# Side-chain replacements in a minibinder against the repressor YtrA

The target is the HTH-type transcriptional repressor YtrA from the Terrabacteria group: MNIIISNSSQEPIYEQIYKQIKNSIIMGEIKTGELLPSIRNLARELQISVITSKRAYEELERDGFIETVPGRGSYVSEQSAEMLKEKRMRMVEEKLFEIVSDSKMLGISLAELHQMLDLIFGEE

The starting design is a 66-residue minibinder: PEEDDYDLSEEELMEIAKEEYAKMIKEIVKSGDEKEYEAFKKQLKYDANEEFFNYVIKLYEEEKNQ

Predicted structure:
């Protein structure tokens, strides 16, 4: 798990961490049931305050991405499997909506979009 | 069990945070960089509840007056 913090960004650091971990979970880079670093270890690795790490994990837990078991640590939630499937599908749908909207404005036909999808799907 | 595999209690994390911010406050006061302190406060406001934020601001005022 690679987290990159931008000090030049207008986003709060905890939000940058939250988004990157959330996306890693959604994309399957961190698997259901997988153990995350402790709040203190994450803070050490990123050279940030434990408050910042704690805030990021609290947001992830509130949104259902992780569970914290006292004395055991923080894990990608086992209950998240159906939620993750829904979020992955919704993410794809939102991107498709944007593509279709832009395509209509540019005069790209549905048949042309099908050809594009066929080509892209055929690449690995 | 590995000590790194368990999360600390809220009290333990808050004690660590108090030590962290005391060090940062001493460095900021020593530097005298007002712009650095304003950036520090902005970041702290995102991360901390009101009680902890006020605690750290009080540390700054106390350190600055020494």
């Amino acid at each position: 798990m690679n987290i990159i913090i931008s000090n030049s960004s207008q986003e709060p650091i905890y939000e940058q961490i939250y988004k990157q971990i959330k996306n890693s979970i959604i994309m399957g880079e961190i698997k259901t049931g997988e153990l995350l670093p402790s709040i203190r270890n994450l803070a050490r690795e990123l050279q940030i305050s434990v408050i910042t790490s704690k805030r990021a994990y609290e947001e992830l837990e509130r949104d259902g991405f992780i569970e914290t078991v006292p004395g055991r640590g923080s894990y990608v939630s086992e209950q998240s499997a159906e939620m993750l499937k829904e979020k992955r599908m919704r993410m794809v749908e939102e991107k498709l909506f944007e593509i279709v909207s832009d395509s209509k404005m540019l005069g790209i036909s549905l048949a042309e979009l099908h050809q594009m999808l066929d080509l892209i799907f055929g690449e690995e | 069990p590995e000590e790194d595999d368990y999360d600390l209690s809220e009290e333990e994390l808050m004690e660590i945070a108090k030590e962290e911010y005391a060090k940062m406050i001493k460095e900021i006061v020593k530097s005298g960089d007002e712009k650095e302190y304003e950036a520090f406060k902005k970041q702290l406001k995102y991360d901390a509840n009101e009680e902890f934020f006020n605690y750290v601001i009080k540390l700054y005022e106390e350190e600055k007056n020494q």

The site combines the target's helical residues I13, Y14, I39–N41, R44, V50–T52, K54 and R55 with nearby loops and strands, including Q10–P12, S38, S49 and G71–S74. The binder's first helix lies against target I39, R40 and S49–I51, its second reaches P12, Y14 and T52, and its third contributes F52, which rests on target I51.

All structures and binding effects described here come from computation, not experiment. Each mutant is built from, and compared with, the best design so far, called the working design.

## 1. K42→Y, Y46→A and D47→A

Computationally, the binder carrying K42→Y, Y46→A and D47→A compares favorably with the starting design. Where lysine had no steady contact, Y42 on the second helix packs against target P12 and hydrogen-bonds to the Q10 backbone. A46 keeps the tyrosine's contacts with target P12, Y14 and R55, while A47 gives up a hydrogen bond to T52. Smaller side chains may let this helix sit closer, though the three effects cannot be separated. This mutant becomes the working design.

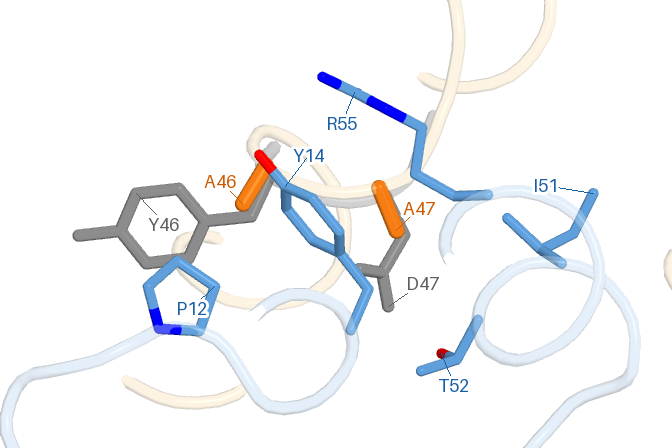
Y46→A and D47→A near target P12, Y14, I51, T52 and R55, with old side chains gray, new ones orange and target residues blue. The close-ups each come from a single predicted structure, whose polar contacts are dashed; the discussion ignores those that don't recur across predictions.

## 2. D7→G, A46→W and A47→Q

The predicted outcome of D7→G, A46→W and A47→Q is a large loss of engagement. Loop position 7 only grazes target G71 in either form. Q47 packs on target Y14 and T52, but W46 loses Y14, and the binder's Y42 and Q43 both leave P12. The added bulk plausibly pushes the second helix out of place.

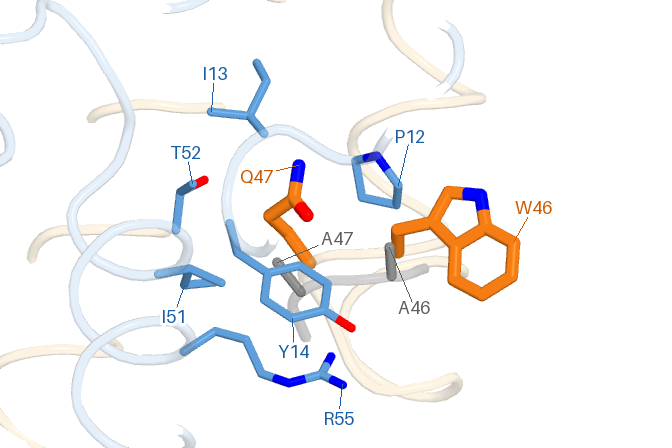
A46→W and A47→Q beside target P12, I13, Y14, I51, T52 and R55.

## 3. K35→E and A46→N

Together, K35→E and A46→N are expected to weaken binding greatly. Binder position 35 has no steady contact before or after, and N46 keeps alanine's partners, so the contacts do not explain the loss. A polar amide may be poorly accommodated against target P12 and Y14, but the charge reversal could also contribute.

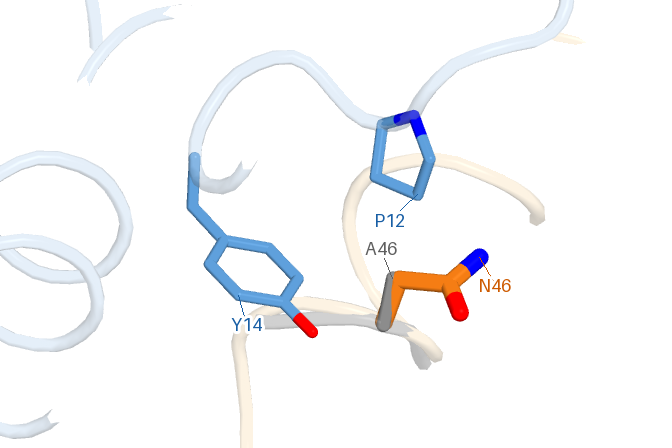
A46→N beside target P12 and Y14.

## 4. Y42→K and A46→N

With Y42→K and A46→N, predicted binding falls far below that of the working design. No reliable arrangement of the complex emerges, so new contacts cannot be described. The mutant removes the ring that lay on target P12 and again places an amide at binder position 46, disturbing two neighbors of the same proline.

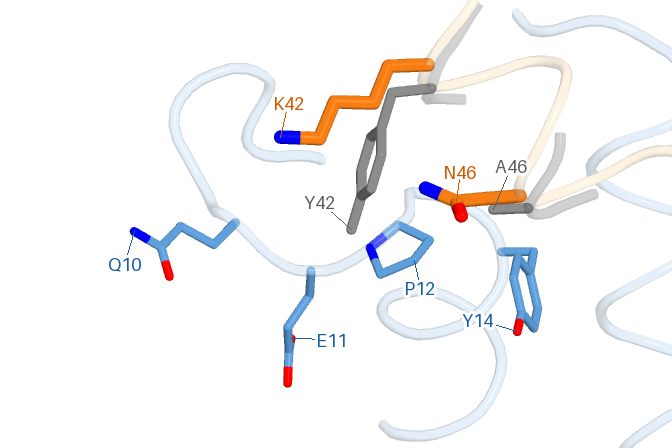
Y42→K and A46→N with target Q10, E11, P12 and Y14.

## 5. E10→A, A17→I and F52→M

The mutant carrying E10→A, A17→I and F52→M is modelled as a much weaker binder, and its placement on the target is uncertain. In the working design, E10 forms a salt bridge with target K54, while A17 and F52 both pack on I51. The lost charge, crowding by branched isoleucine or removal of the aromatic ring could each be responsible.

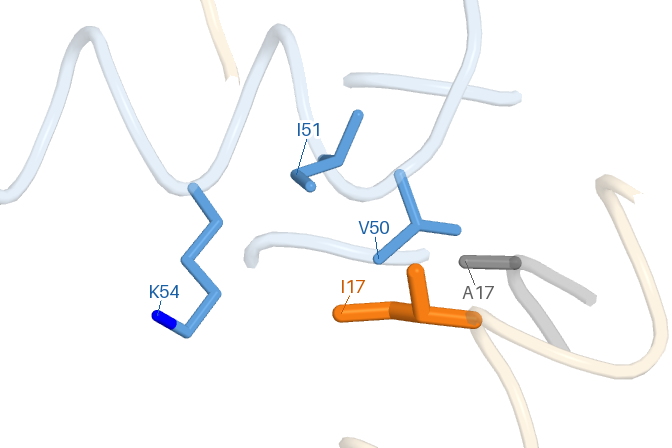
A17→I near target V50, I51 and K54.

## 6. A17→G and A48→D

Against the working design, A17→G and A48→D are predicted to leave a far poorer binder. Again the complex cannot be modelled with confidence. Both alanines lay by target I51, A17 packing against it and loop residue A48 brushing it. Glycine removes a methyl group and can loosen a helix, while aspartate may bring charge too near a hydrophobic side chain.

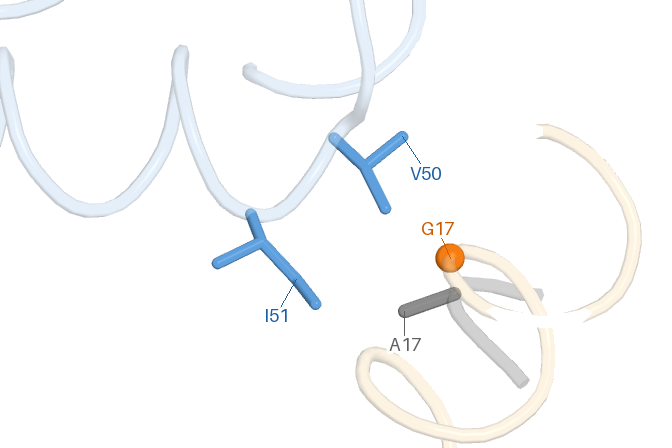
A17→G near target V50 and I51.

## 7. Y21→W and Y42→L

Computationally, the binder with Y21→W and Y42→L compares unfavorably with the working design. On the first helix, W21 keeps the hydrogen bond to target S49 but no longer packs on I51. L42 loses both the Q10 backbone bond and the P12 contact. Each tyrosine appears to combine polar and nonpolar contacts in a way its replacement does not.

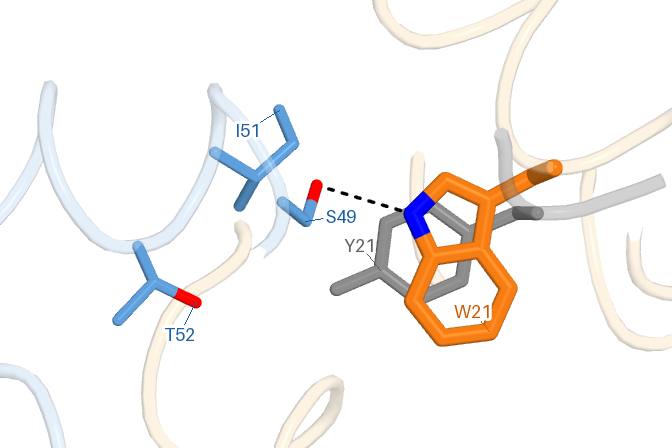
Y21→W beside target S49, I51 and T52.

## 8. D7→N, L8→Q and E20→Q

The computed result of D7→N, L8→Q and E20→Q is an improvement. Loop residue 8 moves from target R40 to S38 and I39, hydrogen-bonding to the I39 backbone, and the binder's D4 gains bonds to target S38 and N41. N7 still only skims target G71, and Q20 keeps its contacts with S49 and V50. Better loop anchoring may explain the gain, as may removing two negative charges. All three replacements enter the working design.

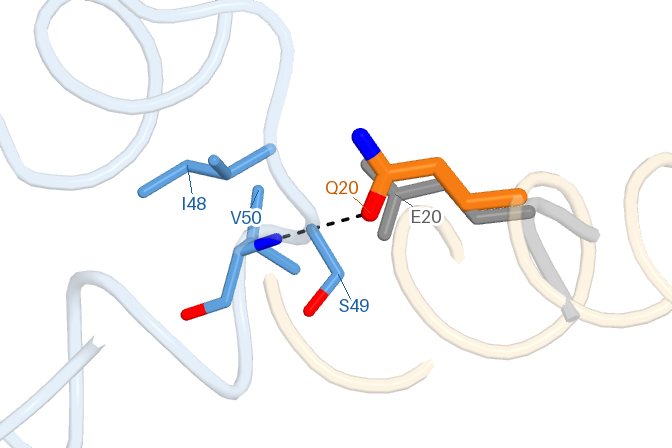
E20→Q beside target I48, S49 and V50.

## 9. E10→R and A47→E

E10→R with A47→E is predicted to be strongly detrimental. Arginine cannot pair with target K54, and the salt bridge disappears. E47 trades alanine's packing on target I51 for hydrogen bonds to T52 and the Y14 backbone, while binder A46 loses Y14. The new bonds may not repay the cost of fitting a long, charged side chain here.

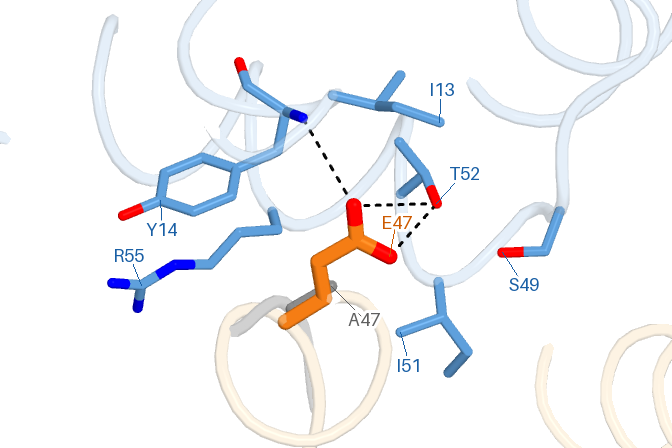
A47→E among target I13, Y14, S49, I51, T52 and R55.

## 10. D4→T and Q8→E

Predicted binding with D4→T and Q8→E is about equal to that of the working design. T4 loses the hydrogen bonds to target S38 and N41, and E8 shifts from S38 and I39 to R40. That so much rearranges to so little effect suggests that these particular loop bonds are dispensable. Neither replacement is kept.

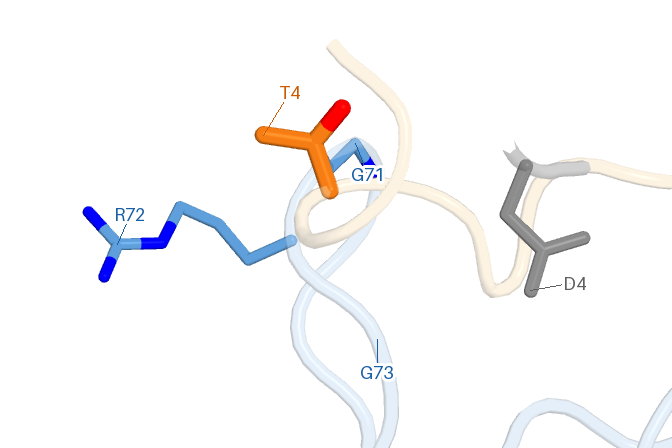
D4→T near target G71, R72 and G73, with the old binder laid onto the new pose.

## 11. I16→M and A17→G

The I16→M and A17→G mutant is modelled as neither appreciably stronger nor weaker. M16 covers target R40 and V50 as isoleucine did. G17 largely loses target I51, but binder M14 gains it, perhaps compensating. Glycine is thus tolerated in this setting, which casts suspicion on A48→D in mutant 6. The working design is unchanged.

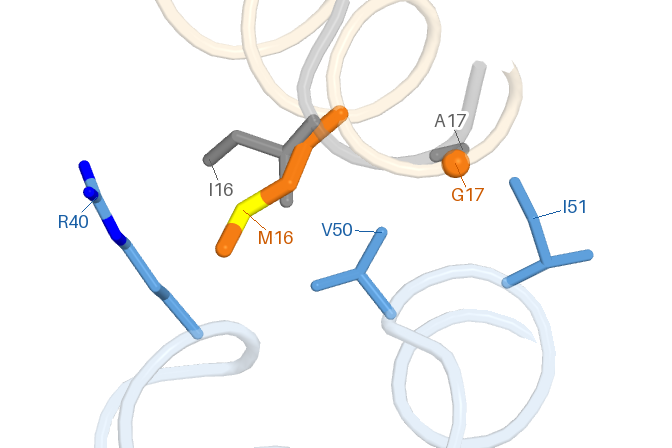
I16→M and A17→G beside target R40, V50 and I51.

## 12. D5→E and A17→M

D5→E and A17→M are expected to make the binder much poorer. Loop residue 5 exchanges its salt bridge with target R40 for bonds to S38 and N41, which binder D4 loses. M17 touches both target V50 and I51, but binder Q20 stops packing on S49. As with isoleucine, a large residue at 17 may wedge the first helix away.

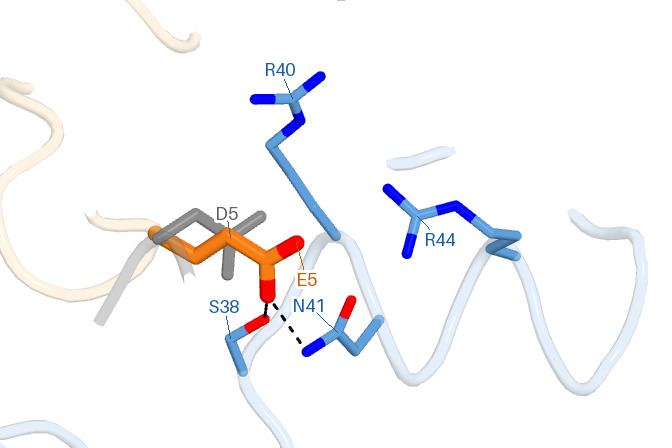
D5→E near target S38, R40, N41 and R44.

## 13. Q20→E and Y42→K

In the computed comparison, Q20→E and Y42→K, both returns to starting residues, fare far worse than the working design. E20 keeps glutamine's contacts with target S49 and V50, whereas K42 loses Q10 and P12. The missing tyrosine is the more visible cause, though the restored negative charge may also matter.

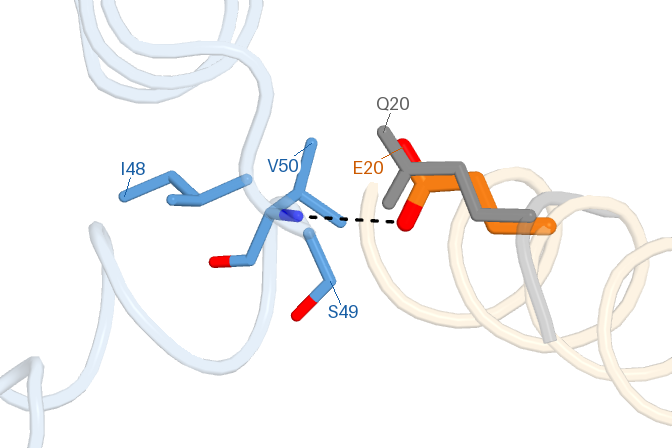
Q20→E beside target I48, S49 and V50.

## 14. D4→H, Y6→S and Y42→S

The predicted effect of D4→H, Y6→S and Y42→S is a loss. Neither H4 nor S42 holds a steady contact. Loop residue Y6 had spread across target L35, S38, R72 and G73, whereas serine reaches only G71. Since mutant 10 tolerates losing D4, the two missing rings are the likelier explanation.

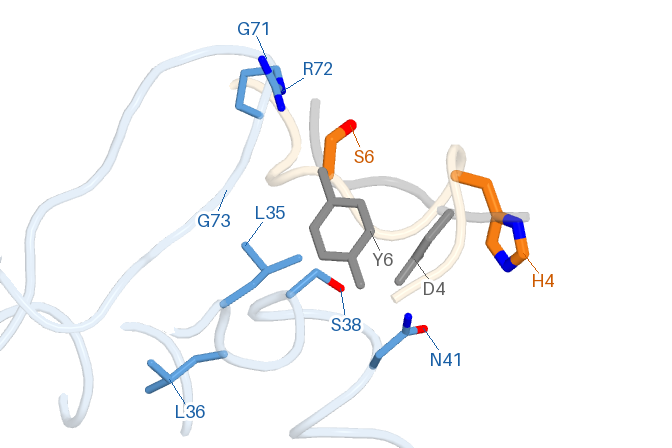
D4→H and Y6→S near target L35, L36, S38, N41 and G71–G73.

## 15. I16→A, Y42→W and Q43→N

Modelling marks I16→A, Y42→W and Q43→N as harmful to binding. A16 loses target V50 and scarcely reaches R40. W42 stays on target P12 but lacks the Q10 backbone bond, while N43 preserves glutamine's packing and backbone bond at I13. The loss probably arises at binder position 16, 42 or both.

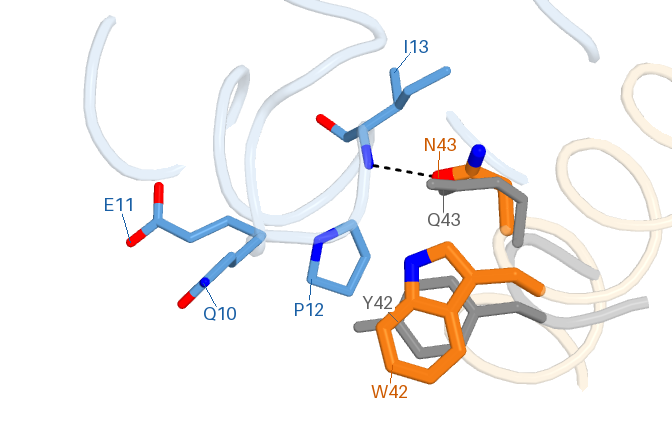
Y42→W and Q43→N beside target Q10, E11, P12 and I13.

## 16. E2→S and Q43→N

With E2→S and Q43→N, binding is predicted to surpass that of the working design. Binder position 2 makes no steady contact in either form, and N43 engages target I13 as before. Elsewhere, binder L13 gains target V50 and Y6 gains G71, while D5 loses its salt bridge to R40. These shifts offer no clear explanation. Both replacements are carried forward.

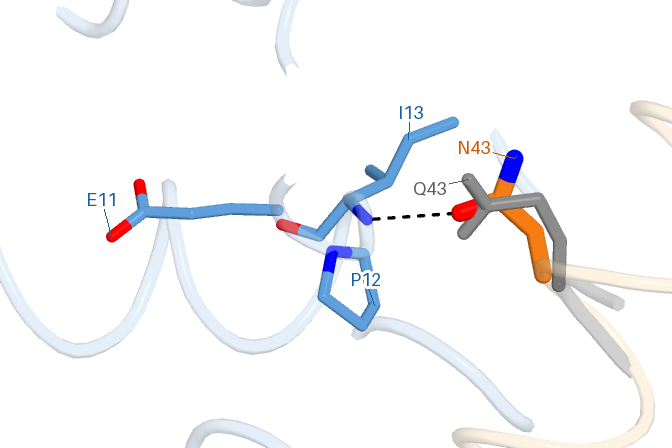
Q43→N beside target E11, P12 and I13.

## 17. Y42→F and A46→D

The Y42→F and A46→D mutant is computed to be much the weaker binder. F42 packs on target E11 and P12 but has no hydroxyl to offer the Q10 backbone. D46 keeps alanine's partners while placing a charge against target P12 and Y14, and binder A47 loses I51 and R55. Both the lost bond and the cost of burying a carboxylate may contribute.

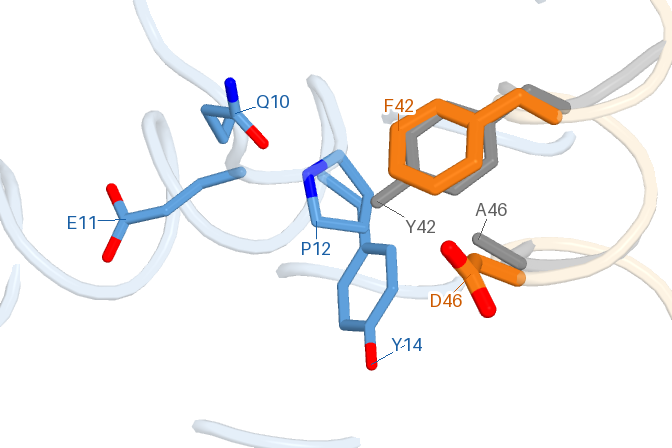
Y42→F and A46→D beside target Q10, E11, P12 and Y14.

## The final design and the target's preferences

The best design overall is mutant 16: PSEDDYNQSEEELMEIAKEQYAKMIKEIVKSGDEKEYEAFKYNLKAAANEEFFNYVIKLYEEEKNQ

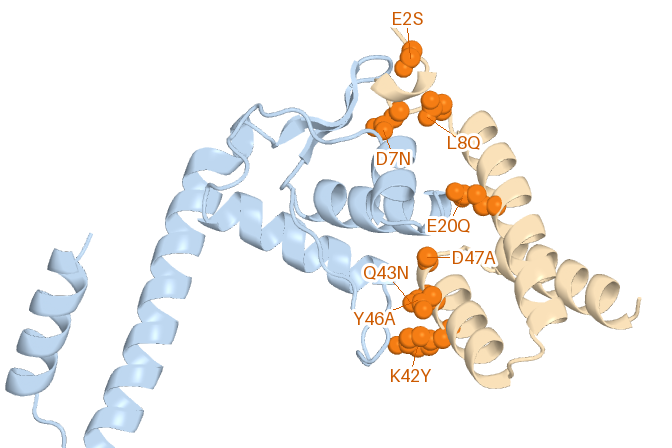
The whole final complex, with the target pale blue, the binder pale orange and side chains that differ from the start as orange spheres.

It carries E2→S, D7→N, L8→Q, E20→Q, K42→Y, Q43→N, Y46→A and D47→A. Its interface is modelled with confidence, and its predicted binding is far better than at the start. Because replacements always came in groups, the preferences for individual positions are inferences.

On the second helix, the predictions favor tyrosine at 42, which reaches both target P12 and the Q10 backbone, and an amide at 43 for the I13 backbone. They favor alanine at 46 and 47, against target P12, Y14, I51 and R55. Every mutant that gives up this tyrosine or enlarges either alanine fares worse.

On the first helix, they favor a sizeable hydrophobic residue at 16 for target V50, a small one at 17 for I51, and an acid at 10 for K54. Q20 and Y21 supply hydrogen bonds around target S49 and V50, while binder L13 and F52 complete the nonpolar packing. The N-terminal loop appears more adaptable: in the final model, D4 pairs with target R40 and R44, Y6 lies on G71 and R72, and N7 bonds to I39 and S74.

The predictions argue against bulk at binder positions 17, 46 and 47, charge at 46–48, and a basic residue facing target K54, even where a replacement adds contacts.